The starting design was a helical minibinder of 72 residues, and its target was a YopX protein domain-containing protein from Listeria. All structures and outcomes described here were computed from models of the interface rather than measured.

Target sequence: MNFQQLKKMNQGVIYEVYTNMESSEFFYVGYIQKVFNEFIILESYSECGTFDGFRIIDTARVFKMQVGTQYLERYRNSSRVSGQLPQLEDGKNVLLEFIEWGKTQNKLVEFIMAWDEKIIGTVVSIDEGILAIDSILDSNFKPDGRCFFEYEDIIEVGLDTNYLKLGIGENG

Starting binder sequence: GKAEVEKRLDELIAAAKALKPSEDSYPILGEIEQALVDTAEAGIPEGLTALYREALNEWREAVKGNRDYVNQ

The two are predicted to dock like this:
Amino acid sequence: MNFQQLKKMNQGVIYEVYTNMESSEFFYVGYIQKVFNEFIILESYSECGTFDGFRIIDTARVFKMQVGTQYLERYRNSSRVSGQLPQLEDGKNVLLEFIEWGKTQNKLVEFIMAWDEKIIGTVVSIDEGILAIDSILDSNFKPDGRCFFEYEDIIEVGLDTNYLKLGIGENG
Amino acid sequence: GKAEVEKRLDELIAAAKALKPSEDSYPILGEIEQALVDTAEAGIPEGLTALYREALNEWREAVKGNRDYVNQ
């Protein structure tokens, strides 16, 4: 989907958000927190109904959204409990600002790469389009050296997700 | 304290396992998840995340194939 289509979405209602055409049954659940020219911020909720962090997602990755489904009825009585985000501005590099905020808060950051790899860790530096991450191995949540990649290859970034907080990657 | 949280989590997980997976067990899983998240910075007691994962997987398996109750 593009900016104009996503901008029309109601930020006060919960959606199913589909981002993976290779696994088209998978979806995020959440509120559209903000719409930028090339990204959305999703206020995400787990399948158990708890706040599941924020995600910045490339608009081109969103291929389907649903509202008012029977599945979404399980969230009817959930209250919105969300973390804090900095004020992000359209016309800036909002992806970089989101990542920098995670860095300044010393948070674990979750990246989905253009080749569909999940990379997790703490941001060490962002210099001339290259991120340096002190990575965490997904299988045991222990340090796994330093990873380097181009920020232009990032398609999704997650902060404060239950996966990052609990190390429950297989169930998340 | 920490011991009280561990006791509460154990009770919630046992209650979740005793219920048939359904809409009735969903709020209990949410309470367990929130309690784990609330304790994460202080250090989650060893084994509690595994118990939660087991309870969650049992719930997912029970609702498997019902597209109205799964998001994957």

The binder rested against the target mainly through its second and third helices. On helix 2, Glu33 hydrogen-bonded to the target's Ser46, Thr50 and Asn162. Binder Tyr26 lay against target Glu47, Cys48 and Arg74 and hydrogen-bonded to the backbone of target Gly49. Binder Val37 met target Lys165 and Leu166, and Ile44, in the binder's next loop, also touched that leucine.

On helix 3, Leu56 and Arg60 both met the target's Glu47, the arginine through a salt bridge, while Trp59 and Tyr69 engaged the target's Arg74. At the binder's tail, Asn71 touched target Tyr71 and Gln72 touched target Phe26. Every substitution below was made in the binder and compared with the running best, initially this design.

## Round 1: Asp24→Ala

Asp24, near the beginning of helix 2, had no consistent contact with the target. With alanine in its place, the modelled interface deteriorated, and the variant could not be docked with confidence. No lost contact explains this, although aspartate often stabilizes the first turn of a helix and may have done so here.

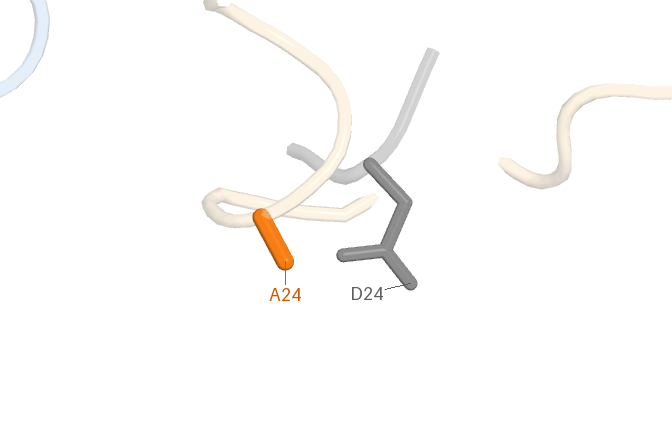
Asp24→Ala is laid onto the earlier pose with no target residue near enough to draw; close-ups show the old side chain in gray, the new one in orange and target residues in blue. Only one of the repeated predictions is pictured each time, with dashes for its possible hydrogen bonds; a bond that most other predictions lack is treated as absent in the text.

## Round 2: Glu33→Phe

Phenylalanine replaced the helix 2 glutamate that hydrogen-bonded to the target's Ser46, Thr50 and Asn162. The modelled interface deteriorated, leaving no reliable placement for the binder. A phenyl ring cannot stand in for a carboxylate among hydroxyl and amide groups, so the likely cost was leaving three polar partners unsatisfied.

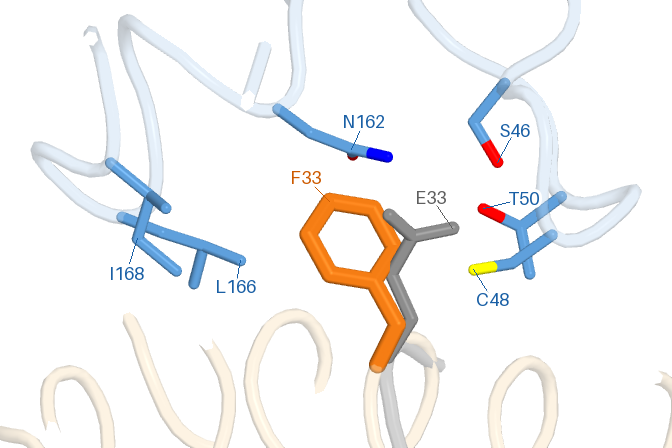
Glu33→Phe is laid onto the earlier pose, near target Ser46, Thr50, Asn162 and Leu166.

## Round 3: Arg60→Glu

This substitution reversed the charge of Arg60, which formed a salt bridge from helix 3 to the target's Glu47. The result was a poorer modelled interface, with the binder's position uncertain. Losing the ion pair was the probable cause, perhaps compounded by bringing a negative charge toward an acidic part of the target.

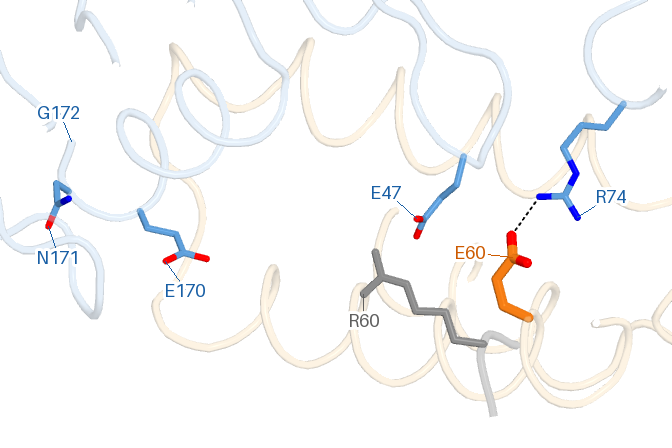
Arg60→Glu is shown with target Glu47, Arg74 and Glu170.

## Round 4: Glu33→Asn

Asparagine, a shorter and neutral polar residue, took over from Glu33 opposite the target's Ser46, Thr50 and Asn162. The modelled interface worsened, and no dependable complex emerged. Polarity alone was apparently insufficient: asparagine can form hydrogen bonds, but it has neither the reach nor the charge of glutamate.

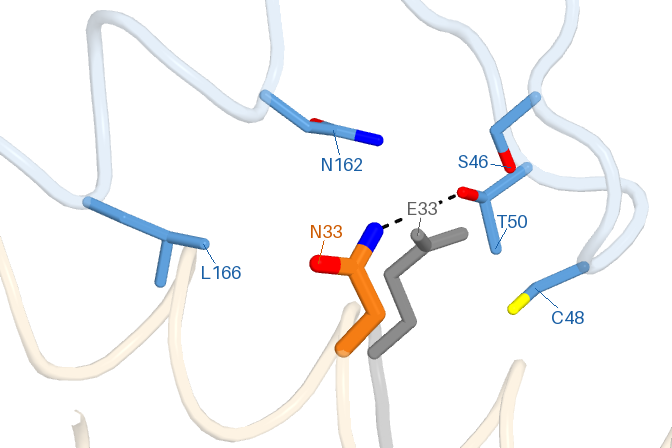
Glu33→Asn is shown with target Ser46, Thr50 and Asn162.

## Round 5: Leu36→Tyr

Leu36, on helix 2, only grazed the target's Leu166. Tyrosine there made the modelled interface deteriorate, and the binder's orientation became doubtful. So light a contact says little about the cause, but the larger, more rigid side chain may have crowded the interface or the binder's own helices.

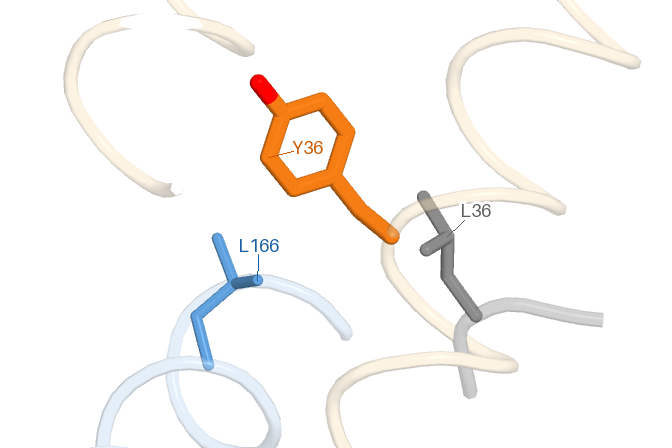
Leu36→Tyr is shown beside target Leu166.

## Round 6: Arg60→Tyr

Here the arginine paired with the target's Glu47 gave way to an uncharged aromatic residue. The modelled interface deteriorated, with no trustworthy binding mode. Since both a neutral and an acidic replacement had fared poorly, the simplest inference was that the positive charge of Arg60 was useful in itself.

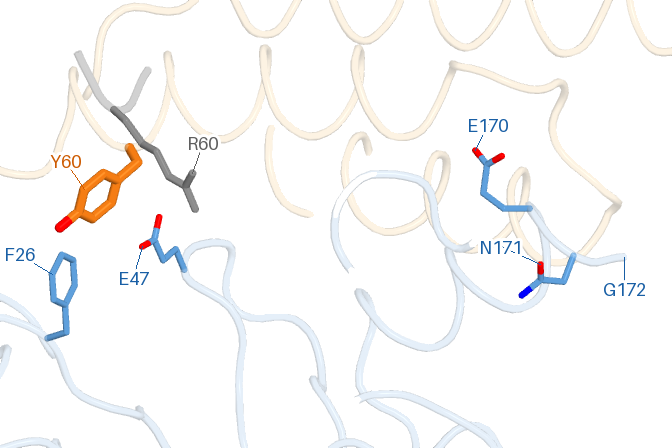
Arg60→Tyr is shown with target Phe26, Glu47 and Glu170.

## Round 7: Tyr69→Phe

Tyr69, late in helix 3, hydrogen-bonded through its backbone to the target's Arg74. Removing its hydroxyl left the modelled interface essentially unchanged, and the running best was retained. Phe69 made only glancing contact with target Glu47, Tyr71 and Arg74, which suggests that neither the hydroxyl nor the backbone bond contributed much.

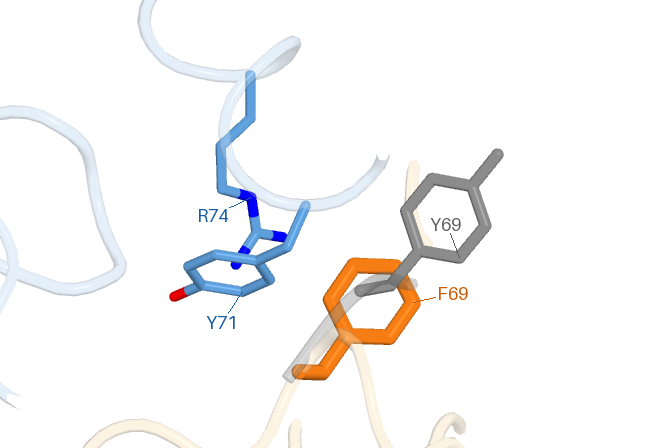
Tyr69→Phe is shown with target Tyr71 and Arg74.

## Round 8: Glu23→Leu

Glu23 sat at the beginning of helix 2 without a lasting partner on the target. When it became leucine, the modelled interface improved, and this variant became the running best.

Leu23 had no lasting partner either, but the binder shifted. Its Tyr26 gained a hydrogen bond to target Glu47 while losing its packing with target Arg74. Binder Leu29 settled against target Cys48, and binder Gln72 moved from target Phe26 to target Tyr71. The benefit seems to have come indirectly through this repositioning, though the contacts do not show what drove it.

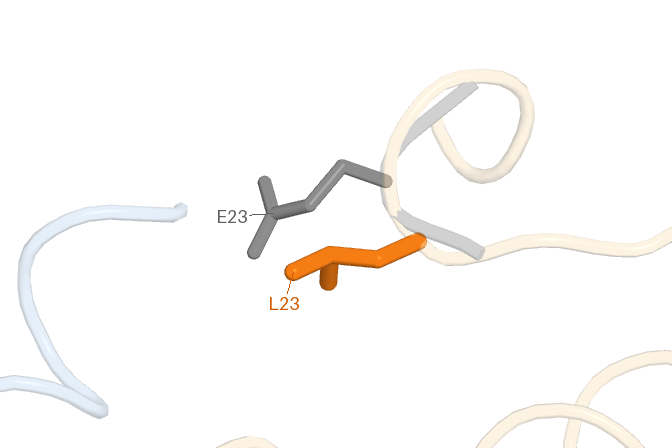
Glu23→Leu is shown with no target residue close enough to draw.

## Round 9: Glu31→Lys

Glu31, further along helix 2, made no regular contact with the target. Exchanging it for lysine improved the modelled interface, and the substitution was carried forward with Leu23.

Lys31 also stayed clear of the target, and the pose shifted again. Binder Val37 reached target Asn162, while binder Ile44 met target Gly169 and formed a hydrogen bond between their backbones. Binder Glu33, Leu36 and Thr49 lost packing with target Asn162, Leu166 and Ile168, respectively. Making an acidic binder less negative may have suited a site containing several glutamates, but no direct contact supports that idea.

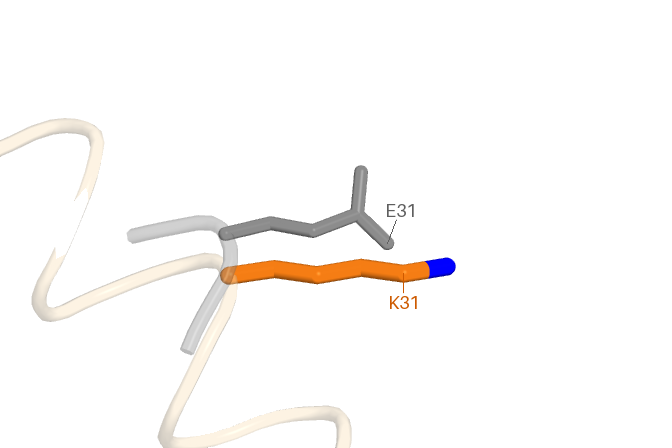
Glu31→Lys is shown with no target residue within drawing range.

## Round 10: Gly65→Ala

Gly65, in helix 3, had no persistent contact with the target. On adding a methyl group there, the modelled interface improved greatly, and Ala65 joined Leu23 and Lys31 in the running best.

The alanine formed no persistent contact of its own, yet the binder moved. Its Leu23 now lay against target Glu73, its Asp24 formed a salt bridge with target Arg76, and its Tyr26 hydrogen-bonded to target Arg74. In exchange, binder Ile44 lost its contact with target Leu166 and its backbone bond to target Gly169, and binder Thr49 left target Glu170. Alanine favors helices much more than glycine does, so a firmer helix 3 may have supported the new seating.

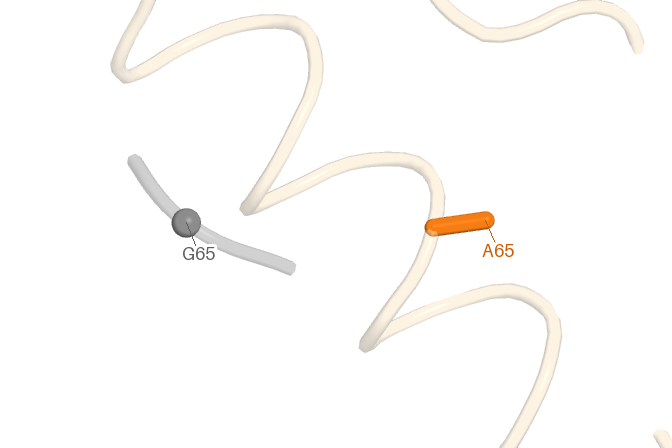
Gly65→Ala is shown with the old binder laid onto the new pose and no target residue near enough to draw.

## Round 11: Glu33→Lys

In the running best, Glu33 still hydrogen-bonded to the target's Ser46, Thr50 and Asn162. With lysine there, the modelled interface deteriorated sharply. Lys33 rested against target Ser46 and Leu166 but made none of the three bonds. Its amino group donates hydrogen bonds, whereas this site appears to need an acceptor.

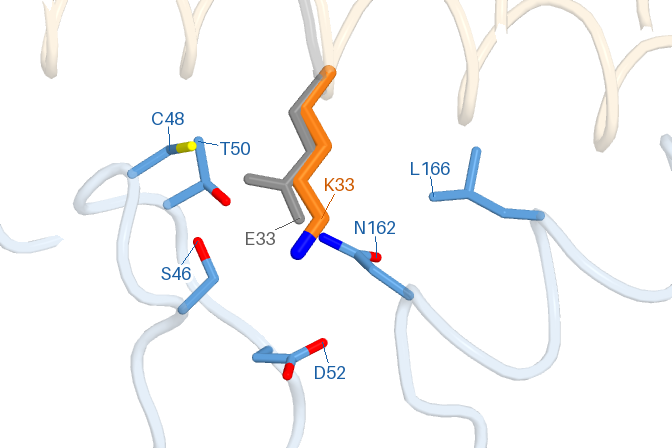
Glu33→Lys is shown with target Ser46, Thr50, Asp52, Asn162 and Leu166.

## Round 12: Val37→Ile

Val37, on helix 2, nestled against the target's Asn162, Lys165 and Leu166. Enlarging it by one carbon made no appreciable difference to the modelled interface, and valine was kept. Ile37 touched the same three residues, although binder Arg53 lost its packing with target Glu170. The patch seemed to accommodate either branched aliphatic side chain.

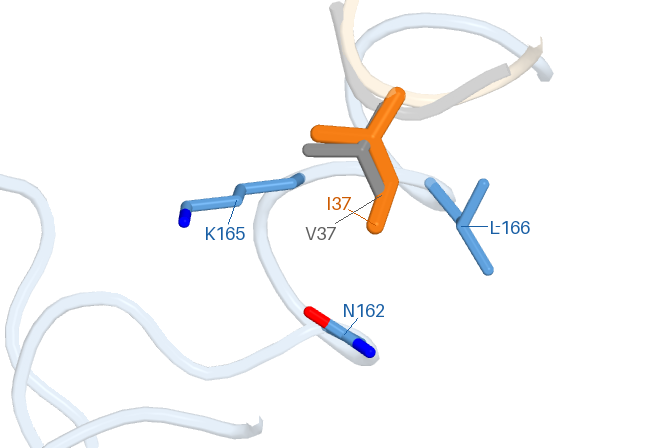
Val37→Ile is shown with target Asn162, Lys165 and Leu166.

## Round 13: Gly30→Pro

Gly30 lay within helix 2, just brushing the target's Cys48 and Thr50. Proline brought a severe deterioration in the modelled interface, and the complex could no longer be predicted reliably. It lacks the backbone amide hydrogen that a helix needs and adds a ring where the target comes close. Either feature could have displaced the stretch carrying the binder's Tyr26 and Glu33.

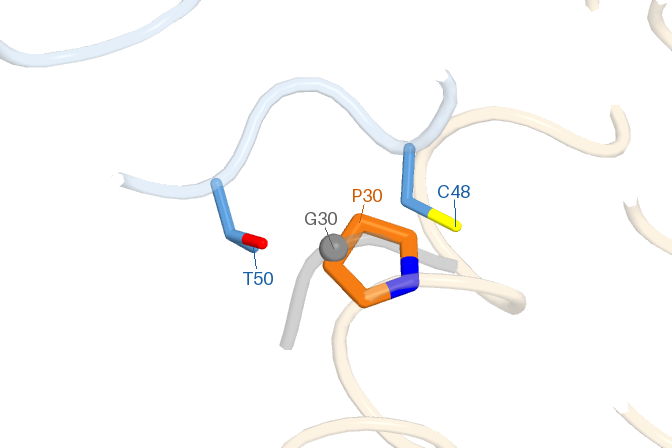
Gly30→Pro is shown with target Cys48 and Thr50.

## Round 14: Val37→Tyr

An aromatic ring replaced the valine that met the target's Asn162, Lys165 and Leu166. The modelled interface deteriorated. Of those three contacts, Tyr37 kept only Asn162. Given that isoleucine had been tolerated, the patch probably suits a compact hydrophobic group and fits a long, flat ring poorly.

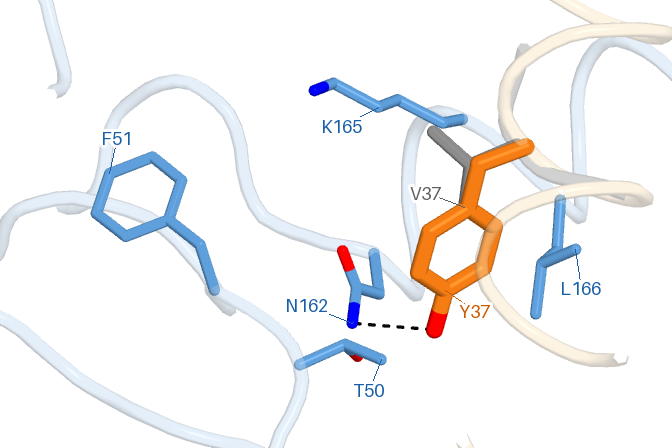
Val37→Tyr is shown with target residues including Asn162, Lys165 and Leu166.

## Round 15: Leu56→Arg

By this stage Leu56, on helix 3, lay against the target's Leu166 and Glu170. With arginine substituted, the modelled interface became far worse, and the binder had no convincing placement. Although the target's glutamate offered a possible ion pair, the position more likely needed a nonpolar side chain to cover the target's leucine. Burying a charge there would be costly.

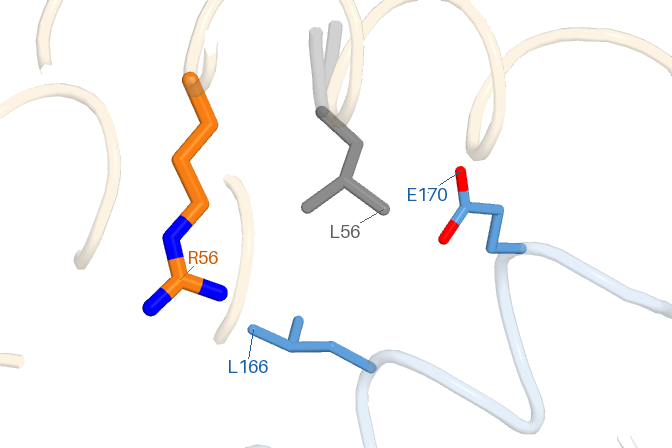
Leu56→Arg is laid onto the earlier pose beside target Leu166 and Glu170.

## Round 16: Glu33→Arg

Arginine was placed where Glu33 bonded to the target's Ser46, Thr50 and Asn162. A steep decline in the modelled interface followed.

Arg33 touched target Ser46 and Leu166, hydrogen-bonded to target Thr50 and even formed a salt bridge with target Asp52. However, the bonds to Ser46 and Asn162 were gone, and binder Tyr26 and Trp59 lost contact with target Cys48 and Leu166, respectively. The new ion pair apparently could not make up for a broken network and looser packing around it.

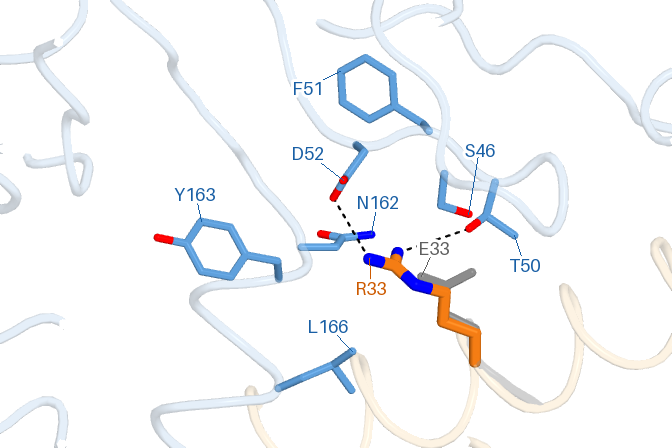
Glu33→Arg is shown with target residues including Ser46, Thr50, Asp52, Asn162 and Leu166.

## Round 17: Glu33→Thr

Threonine put a short, hydroxyl-bearing side chain in place of the glutamate that linked the target's Ser46, Thr50 and Asn162. The modelled interface deteriorated greatly.

Thr33 only skimmed target Cys48, Thr50 and Asn162. Binder Leu36, Ala40 and Tyr52 gained contacts with target Leu166, but binder Leu23 left target Glu73 and Arg74, and binder Asp24 lost its salt bridge to target Arg76. Like the other four replacements, threonine lacked a carboxylate, and without that anchor the beginning of helix 2 seems to have lost its hold.

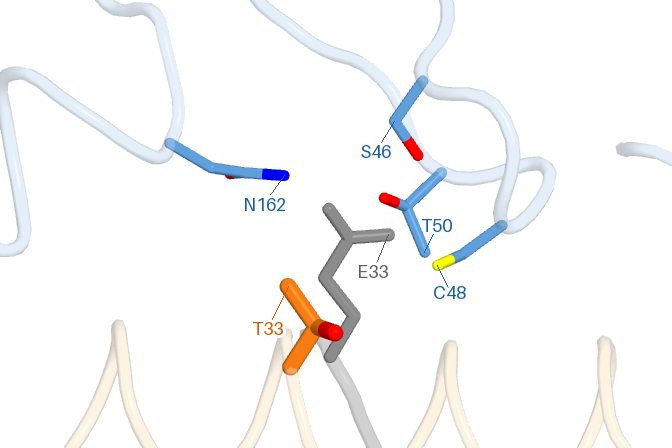
Glu33→Thr is shown with target Ser46, Cys48, Thr50 and Asn162.

## The resulting design

The best design overall came from round 10 and carried Glu23→Leu + Glu31→Lys + Gly65→Ala. Its modelled interface was confidently predicted and far better than that of the starting design.

Final binder sequence: GKAEVEKRLDELIAAAKALKPSLDSYPILGKIEQALVDTAEAGIPEGLTALYREALNEWREAVKANRDYVNQ

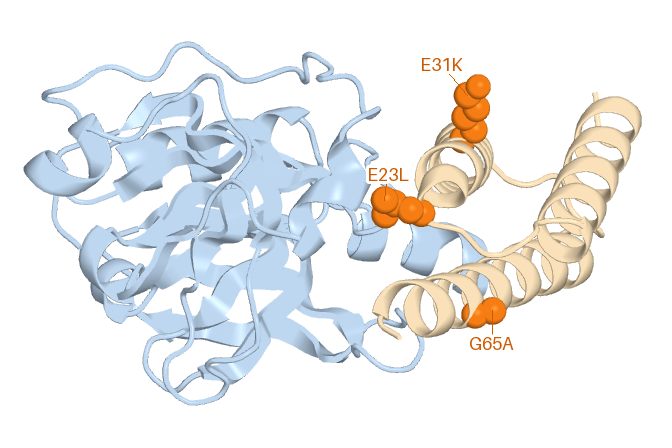
The whole final complex shows the target in pale blue and the binder in pale orange, with side chains that differ from the start as orange spheres.

## What the target wants from a binder

Most clearly, the predictions favored glutamate at binder position 33, accepting hydrogen bonds from the target's Ser46, Thr50 and Asn162. Aromatic, basic and shorter polar replacements all fared worse.

Around that anchor, they favored well-fitted nonpolar side chains. Valine or isoleucine at binder position 37 and leucine at 56 covered the target's Leu166. In the final model, binder Tyr26, Leu29, Trp59 and Val63 surrounded target Cys48, with Tyr26 also hydrogen-bonding to target Glu47 and Arg74, although these four positions were never varied.

Complementary charges completed the interface. Binder Asp24 paired with target Arg76, binder Glu41 with target Lys165, and binder Arg67 with target Glu47. Binder Arg60 ended up paired with target Glu170. Of these, only Asp24 and Arg60 were tested, both in the starting pose, and each was preferred to its replacements.

The predictions disfavored tyrosine at binder positions 36 and 37, proline at 30 and arginine at 56. They favored leucine at 23, lysine at 31 and especially alanine at 65. None of these three held a steady contact when introduced, so their benefit probably lay in how the binder's helices were presented to the target.